How does a small protein grip a surface where acidic side chains lie among exposed aromatic rings and aliphatic patches? Carboxylates need water or a polar partner, while their nonpolar neighbors gain from being covered. That is the problem posed by this site on YncA, an L-amino acid N-acyltransferase from Actinomycetes.

The target sequence is: MSRPALRRARPADAPALAAVHHRSREAAMPWLPVLHTPVETEAWFGDVVLRSQVVTVAEEQGRVLGLSAVADGWLEQLYVDPDAQGRGLGRALLDAACAAHPDGLRLHVFTRNERARAFYEAAGFVLVGSGDGAATEEQEPDCTYAWPGASAQRR

The starting design, a 91-residue minibinder, is: GPRIIKIKDIFLSGLRYSIRYRPRKKRILVYAEVDGKEYVVLRLVVLPDGSLKAFTSRWLFPKVFEKLKDSDLDAIISYVLNSDEIKRLIQ

Modelled complex:
């Protein structure tokens, strides 16, 4: 009985990460314009994300099923392949990111992505801001959530 | 650090363009103000070697792009490529 495992991403993962990123966003946010091709996204993962962010992979039998990426206290990416959803992988990736950042994490999520917002709220993230979309490439309104860590929550 | 940094406003052919940088995404965004609203018309990705790759948003906003001049967009790209201020920000 196979279980997904979490591991640090490797440079060779860039194609699989781009595929999960693309598929997950299309499934969760079909209303969101797609601004980059899969090839452009792959280059971005290989040239930028994997070089500047801490990327964790959820993997099962050699297949990448999900990813998280953290930089400077921000959860920049959290995606699970649509075919692997409903197995707790998103929460496993989130919990691992939070455990690695006990002082807290922040993230942005599109306001219309109600499922993602509920997911973060259930995990203890709190809405701390919103915007009209001017700061996004898609010009789509988004929210800022924070998990304040154990010490900040005692206040 | 800041999510987005305003670098400069440039006025070309009666339109205001605003150049802004997203440090965590390594992206420069260029906004055009058209009919009182701002639209992202250029997106420039900062590559690891310091070079830039430019994309337009024409397919998203075809009516907005009808009001822009391609030569003005080219001038903005040239400014970004040659700006010492921007080179310092993206290093």

All structures and changes in binding here come from computation, not measurement. Each variant makes one mutation in the incumbent, the best binder so far, and is compared with it.

Q: What does R3L do in the binder's N-terminal loop?

A: It is predicted to weaken binding. Binder Arg3 lies against target His108 and Ala135 and forms a salt bridge with Asp142. The leucine variant cannot be placed reliably, so the loss of that charge pair is only a plausible cause.

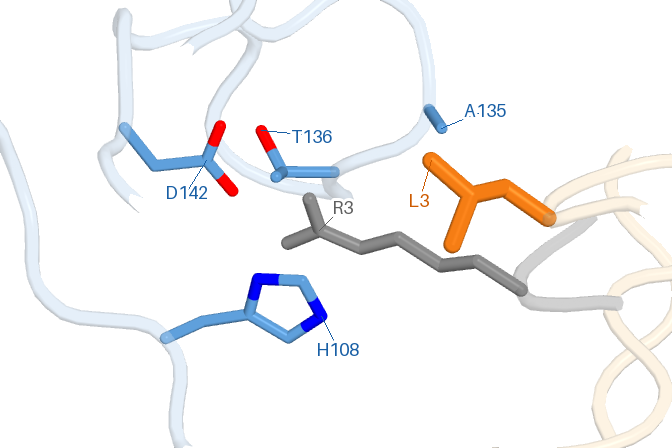
R3L is shown with the old side chain in gray, the new one in orange, and target His108, Ala135 and Asp142 in blue. The close-ups each come from a single predicted structure, whose polar contacts are dashed; the text goes by what most predictions agree on, which may be fewer bonds.

Q: How does W59V, in a later binder loop, fare?

A: This variant ranks better and becomes the incumbent. Tryptophan rests on target Val34 and Leu35, whereas valine has no lasting partner. However, binder Leu60 and Phe61 now reach target Glu138 and Gln139, respectively, suggesting that removing the bulky ring lets the loop settle differently.

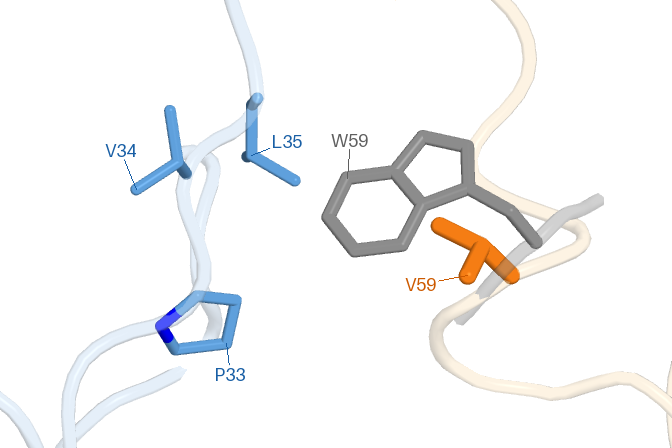
W59V appears beside target Pro33, Val34 and Leu35.

Q: What about Y39I, on the binder's fourth strand?

A: The ranking hardly moves, and Tyr39 stays. Tyrosine only grazes target Gln139, and isoleucine makes no consistent contact. Gains and losses elsewhere may cancel: binder Leu29 and Arg43 add contacts, while Tyr31 and Glu38 lose hydrogen bonds.

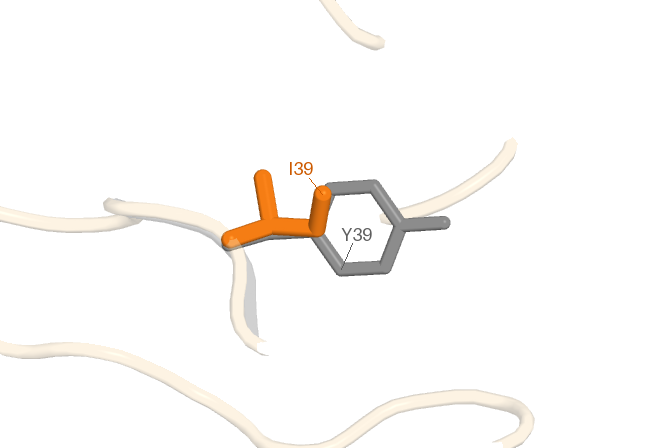
Y39I is shown with the old binder overlaid on the new pose and no target residue near enough to draw.

Q: Along the same strand, what follows from R43A?

A: The calculation disfavors it. Binder Arg43 touches target Leu35 and Glu137 and hydrogen-bonds to His36, while alanine only brushes Glu137. Binder Leu29 and Val40 gain contact with that glutamate, apparently too little to compensate.

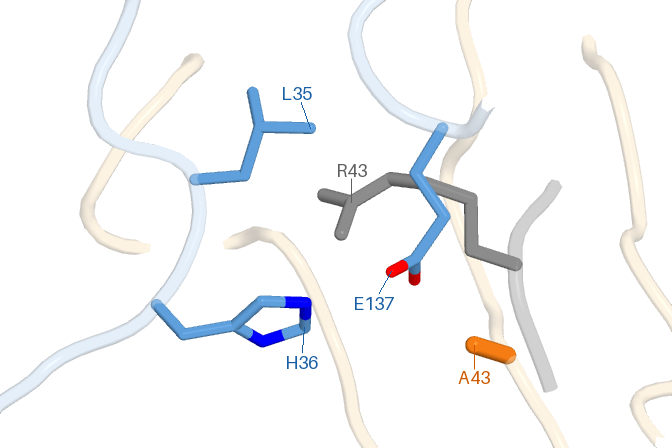
R43A is drawn with target Leu35, His36 and Glu137.

Q: What happens when R3E reverses a charge in the binder's N-terminal loop?

A: The variant is far less likely to bind, by the model. Arginine hydrogen-bonds to target His108 and pairs with Asp142, an acid that glutamate would be expected to repel. That remains an inference, since the variant has no dependable pose.

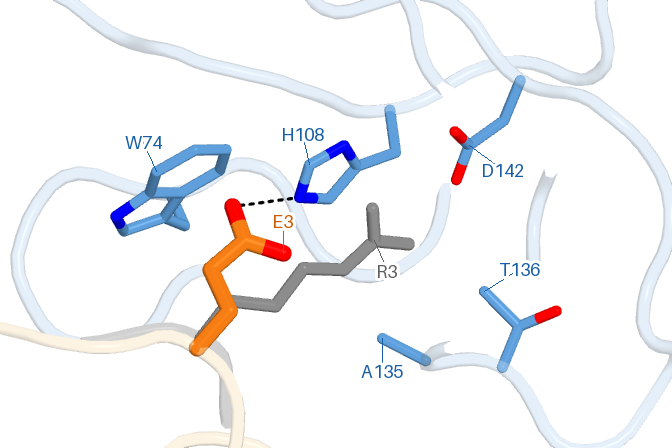
R3E appears among target Trp74, His108, Ala135 and Asp142.

Q: Back on the fourth strand, how does R43T compare?

A: It outperforms the incumbent in silico by a wide margin and replaces it. Threonine sits against target His36 and Glu40, giving up arginine's contacts with Leu35 and Glu137, and the pose shifts. Binder Lys25 gains packing and a backbone hydrogen bond with target Trp44, and binder Arg27 meets target His36, although hydrogen bonds to the target backbone at Ala134 and Ala135 disappear. Since alanine ranks worse than arginine, shortening alone is an unlikely explanation. A small polar group may suit the new arrangement.

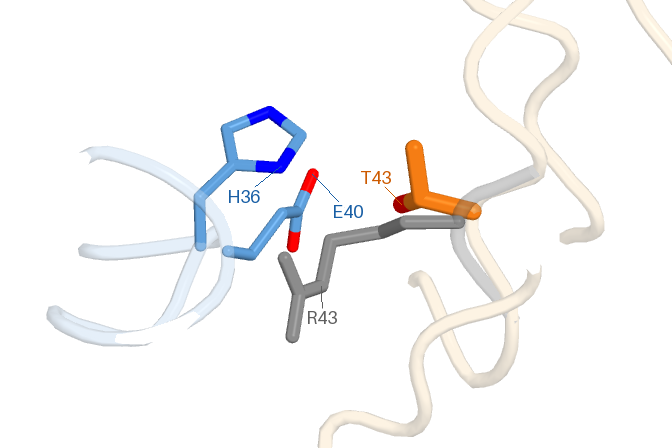
R43T is shown near target His36 and Glu40, with the old binder overlaid on the new pose.

Q: What is the effect of R20A, on the binder's second strand?

A: Predicted binding is essentially unchanged, and the incumbent stands. Arginine only skims target Gln139, so there seems little to lose when alanine falls out of reach.

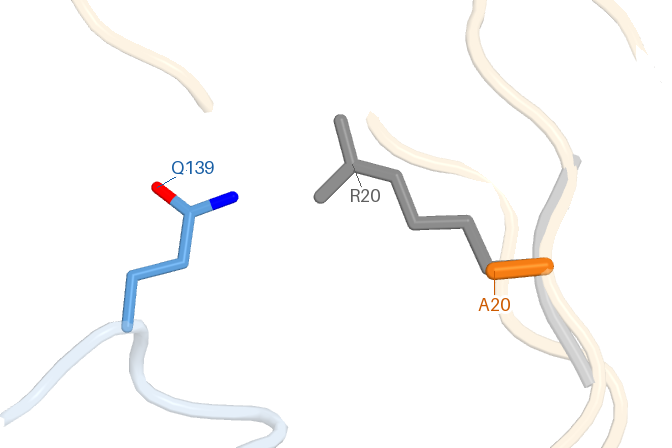
R20A is drawn with target Gln139.

Q: Where does the loop mutation V59E land?

A: The calculation favors it, and it joins R43T in the incumbent. Valine scarcely reaches target Thr37, whereas glutamate settles against it. A longer side chain with a water-friendly tip may fit this spot, even though binder Arg27 loses a salt bridge to target Glu40.

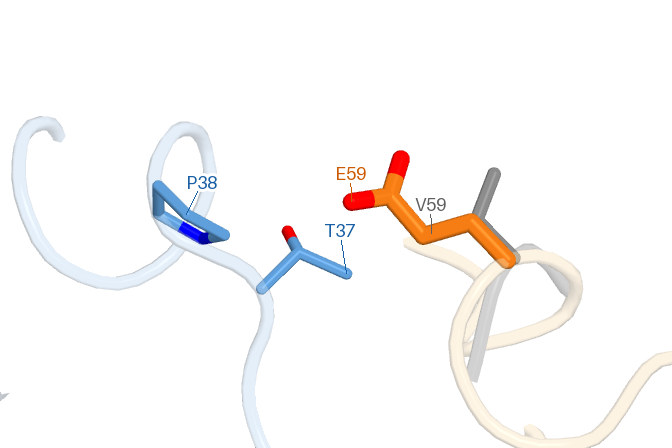
V59E appears beside target Thr37 and Pro38.

Q: And E59N, at the same position?

A: It ranks worse, so Glu59 stays. The shorter, neutral asparagine lets go of target Thr37, supporting the idea that reach matters. Target Glu40 also loses its hydrogen bond with binder Thr43 while regaining the salt bridge with binder Arg27.

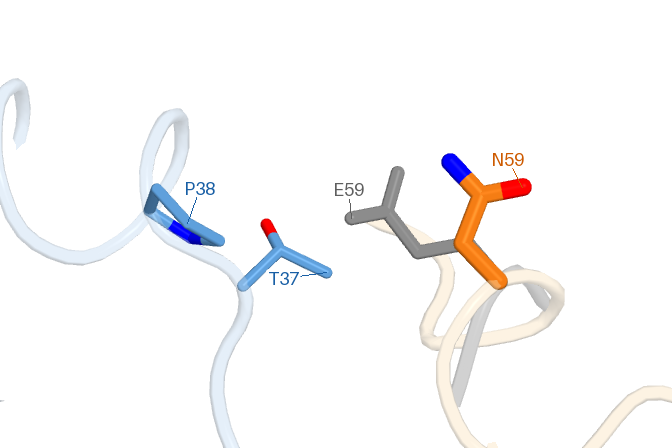
E59N is shown with target Thr37 and Pro38.

Q: What does R27Y do on the binder's third strand?

A: It underperforms in silico. Tyrosine preserves the packing against target His36 and Trp44, but trades arginine's hydrogen bond to His36 and salt bridge to Glu137 for a hydrogen bond to Glu40. Positive charge seems useful here, even though binder Lys25 takes over pairing with target Glu137.

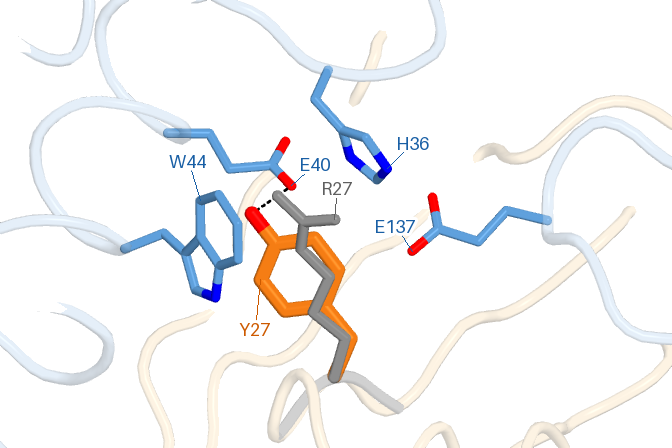
R27Y appears among target His36, Glu40, Trp44 and Glu137.

Q: How does I4M, near the binder's N-terminus, compare?

A: The two designs rank about level, and Ile4 remains. Methionine keeps isoleucine's contact with target Ala135 and extends to Glu137, with no evident benefit from the extra reach.

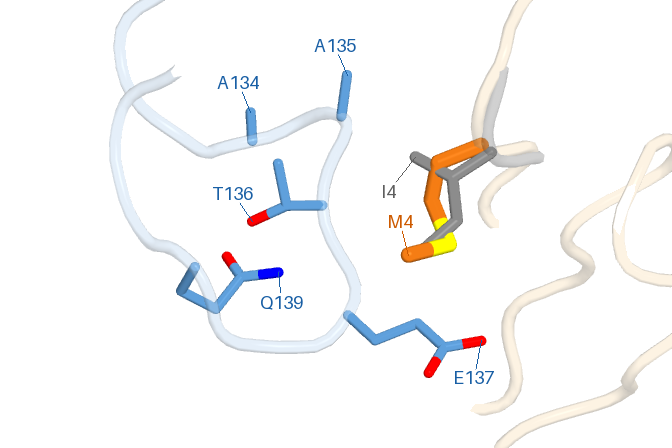
I4M is drawn with target Ala134, Ala135, Thr136, Glu137 and Gln139.

Q: What if that side chain is shortened by I4V?

A: The calculation has no clear preference, leaving the incumbent in place. Valine only brushes target Ala134 and Ala135. Binder Arg22 may offset the looser fit by hydrogen-bonding to the backbone of target Ala135 and touching Thr136.

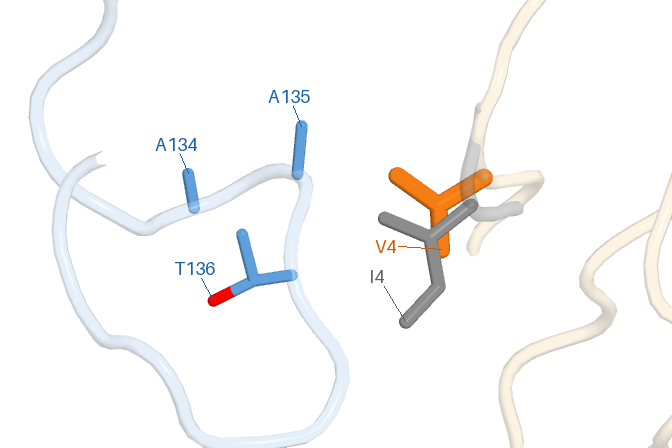
I4V appears beside target Ala134, Ala135 and Thr136.

Q: On the binder's fifth strand, what comes of F55M?

A: The model makes this variant less likely to bind. Both side chains cover Val39, Glu40 and Ala43 on a target helix, so their partners alone do not explain the difference. Binder Thr43 does lose its packing against target Glu40, hinting that the rigid ring supports the local fit.

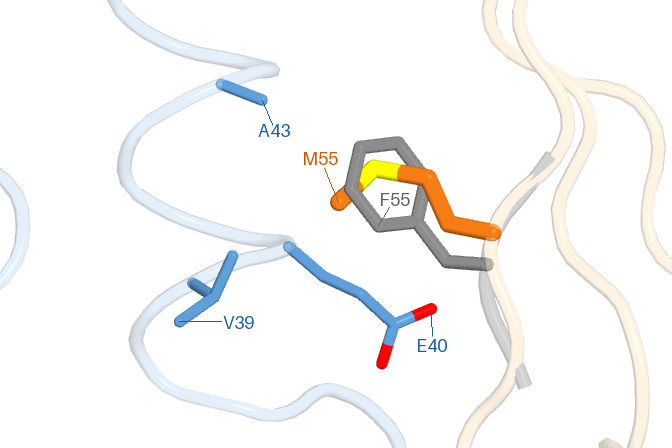
F55M is shown against target Val39, Glu40 and Ala43.

Q: How does E38N, on the binder's fourth strand, fare?

A: It is roughly neutral in silico and is not kept. Glutamate's hydrogen bond with target Gln139 gives way to a glancing contact, suggesting that this bond contributes little.

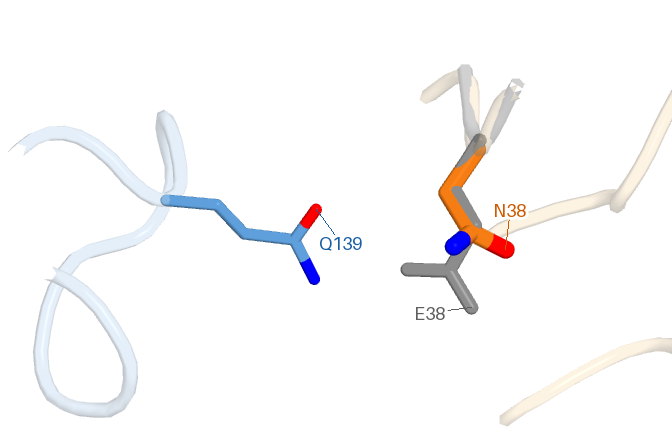
E38N is drawn with target Gln139.

Q: What does moving a side-chain branch with I4L do?

A: Predicted binding stays about the same, as does the choice of Ile4. Leucine also rests on target Ala135. Binder Arg22 loses packing with target Glu137, and binder Glu38 its hydrogen bond to target Gln139, at no apparent cost.

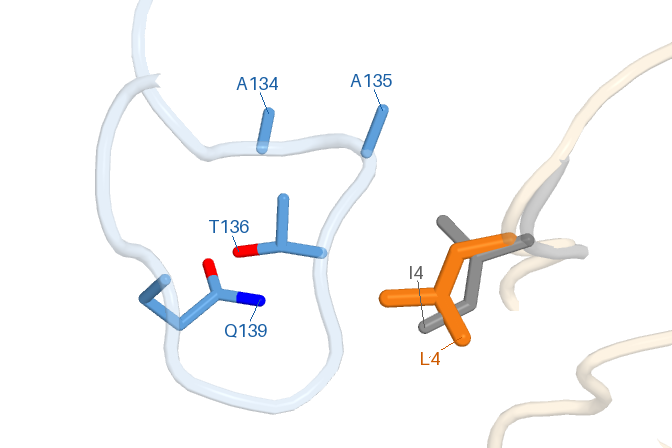
I4L appears near target Ala134, Ala135, Thr136 and Gln139.

Q: What happens with T43I on the fourth strand?

A: It is predicted to weaken binding sharply. Isoleucine is branched like threonine but lacks the hydroxyl, and the hydrogen bond to target Glu40 vanishes. It touches target Leu35, His36 and Glu137, much as arginine does, while binder Lys25 loses its backbone hydrogen bond to target Trp44. Threonine's hydroxyl and compact size probably help sustain the shifted pose.

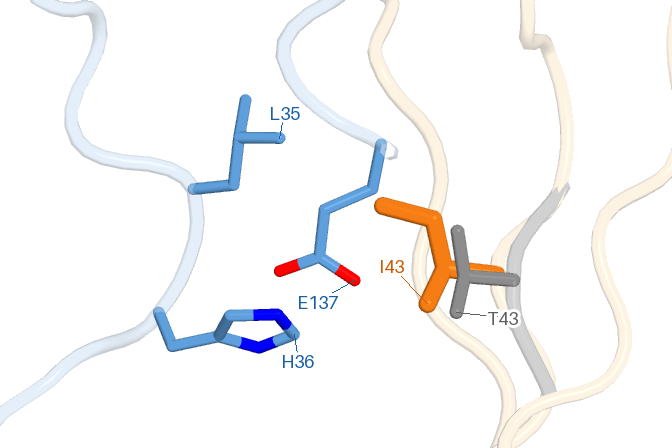
T43I is shown with target Leu35, His36 and Glu137, with the old binder overlaid on the new pose.

The best design overall carries R43T/W59E. It ranks far better than the start, and its interface is predicted with confidence.

Its sequence is: GPRIIKIKDIFLSGLRYSIRYRPRKKRILVYAEVDGKEYVVLTLVVLPDGSLKAFTSRELFPKVFEKLKDSDLDAIISYVLNSDEIKRLIQ

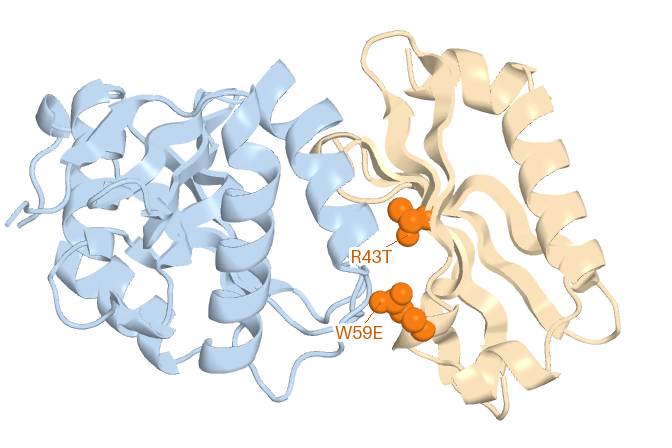
The whole final complex shows the target in pale blue, the binder in pale orange, and the R43T/W59E side chains as orange spheres.

For this target, the predictions favor a small, hydrogen-bonding threonine at binder position 43, facing target His36 and Glu40. They favor arginine at binder positions 3 and 27, where each combines packing against a target histidine with a salt bridge, to Asp142 and Glu137 respectively. Binder Phe55 supplies the preferred aromatic cover for the target helix, and Glu59 has the reach to meet target Thr37. Binder position 4 accepts several nonpolar side chains, while positions 20, 38 and 39 tolerate the single replacements tried.

The calculations argue against leucine and especially glutamate at binder position 3, tyrosine at 27, methionine at 55, and tryptophan or asparagine at 59. At position 43, they steer away from both a long arginine and the nonpolar alanine or isoleucine.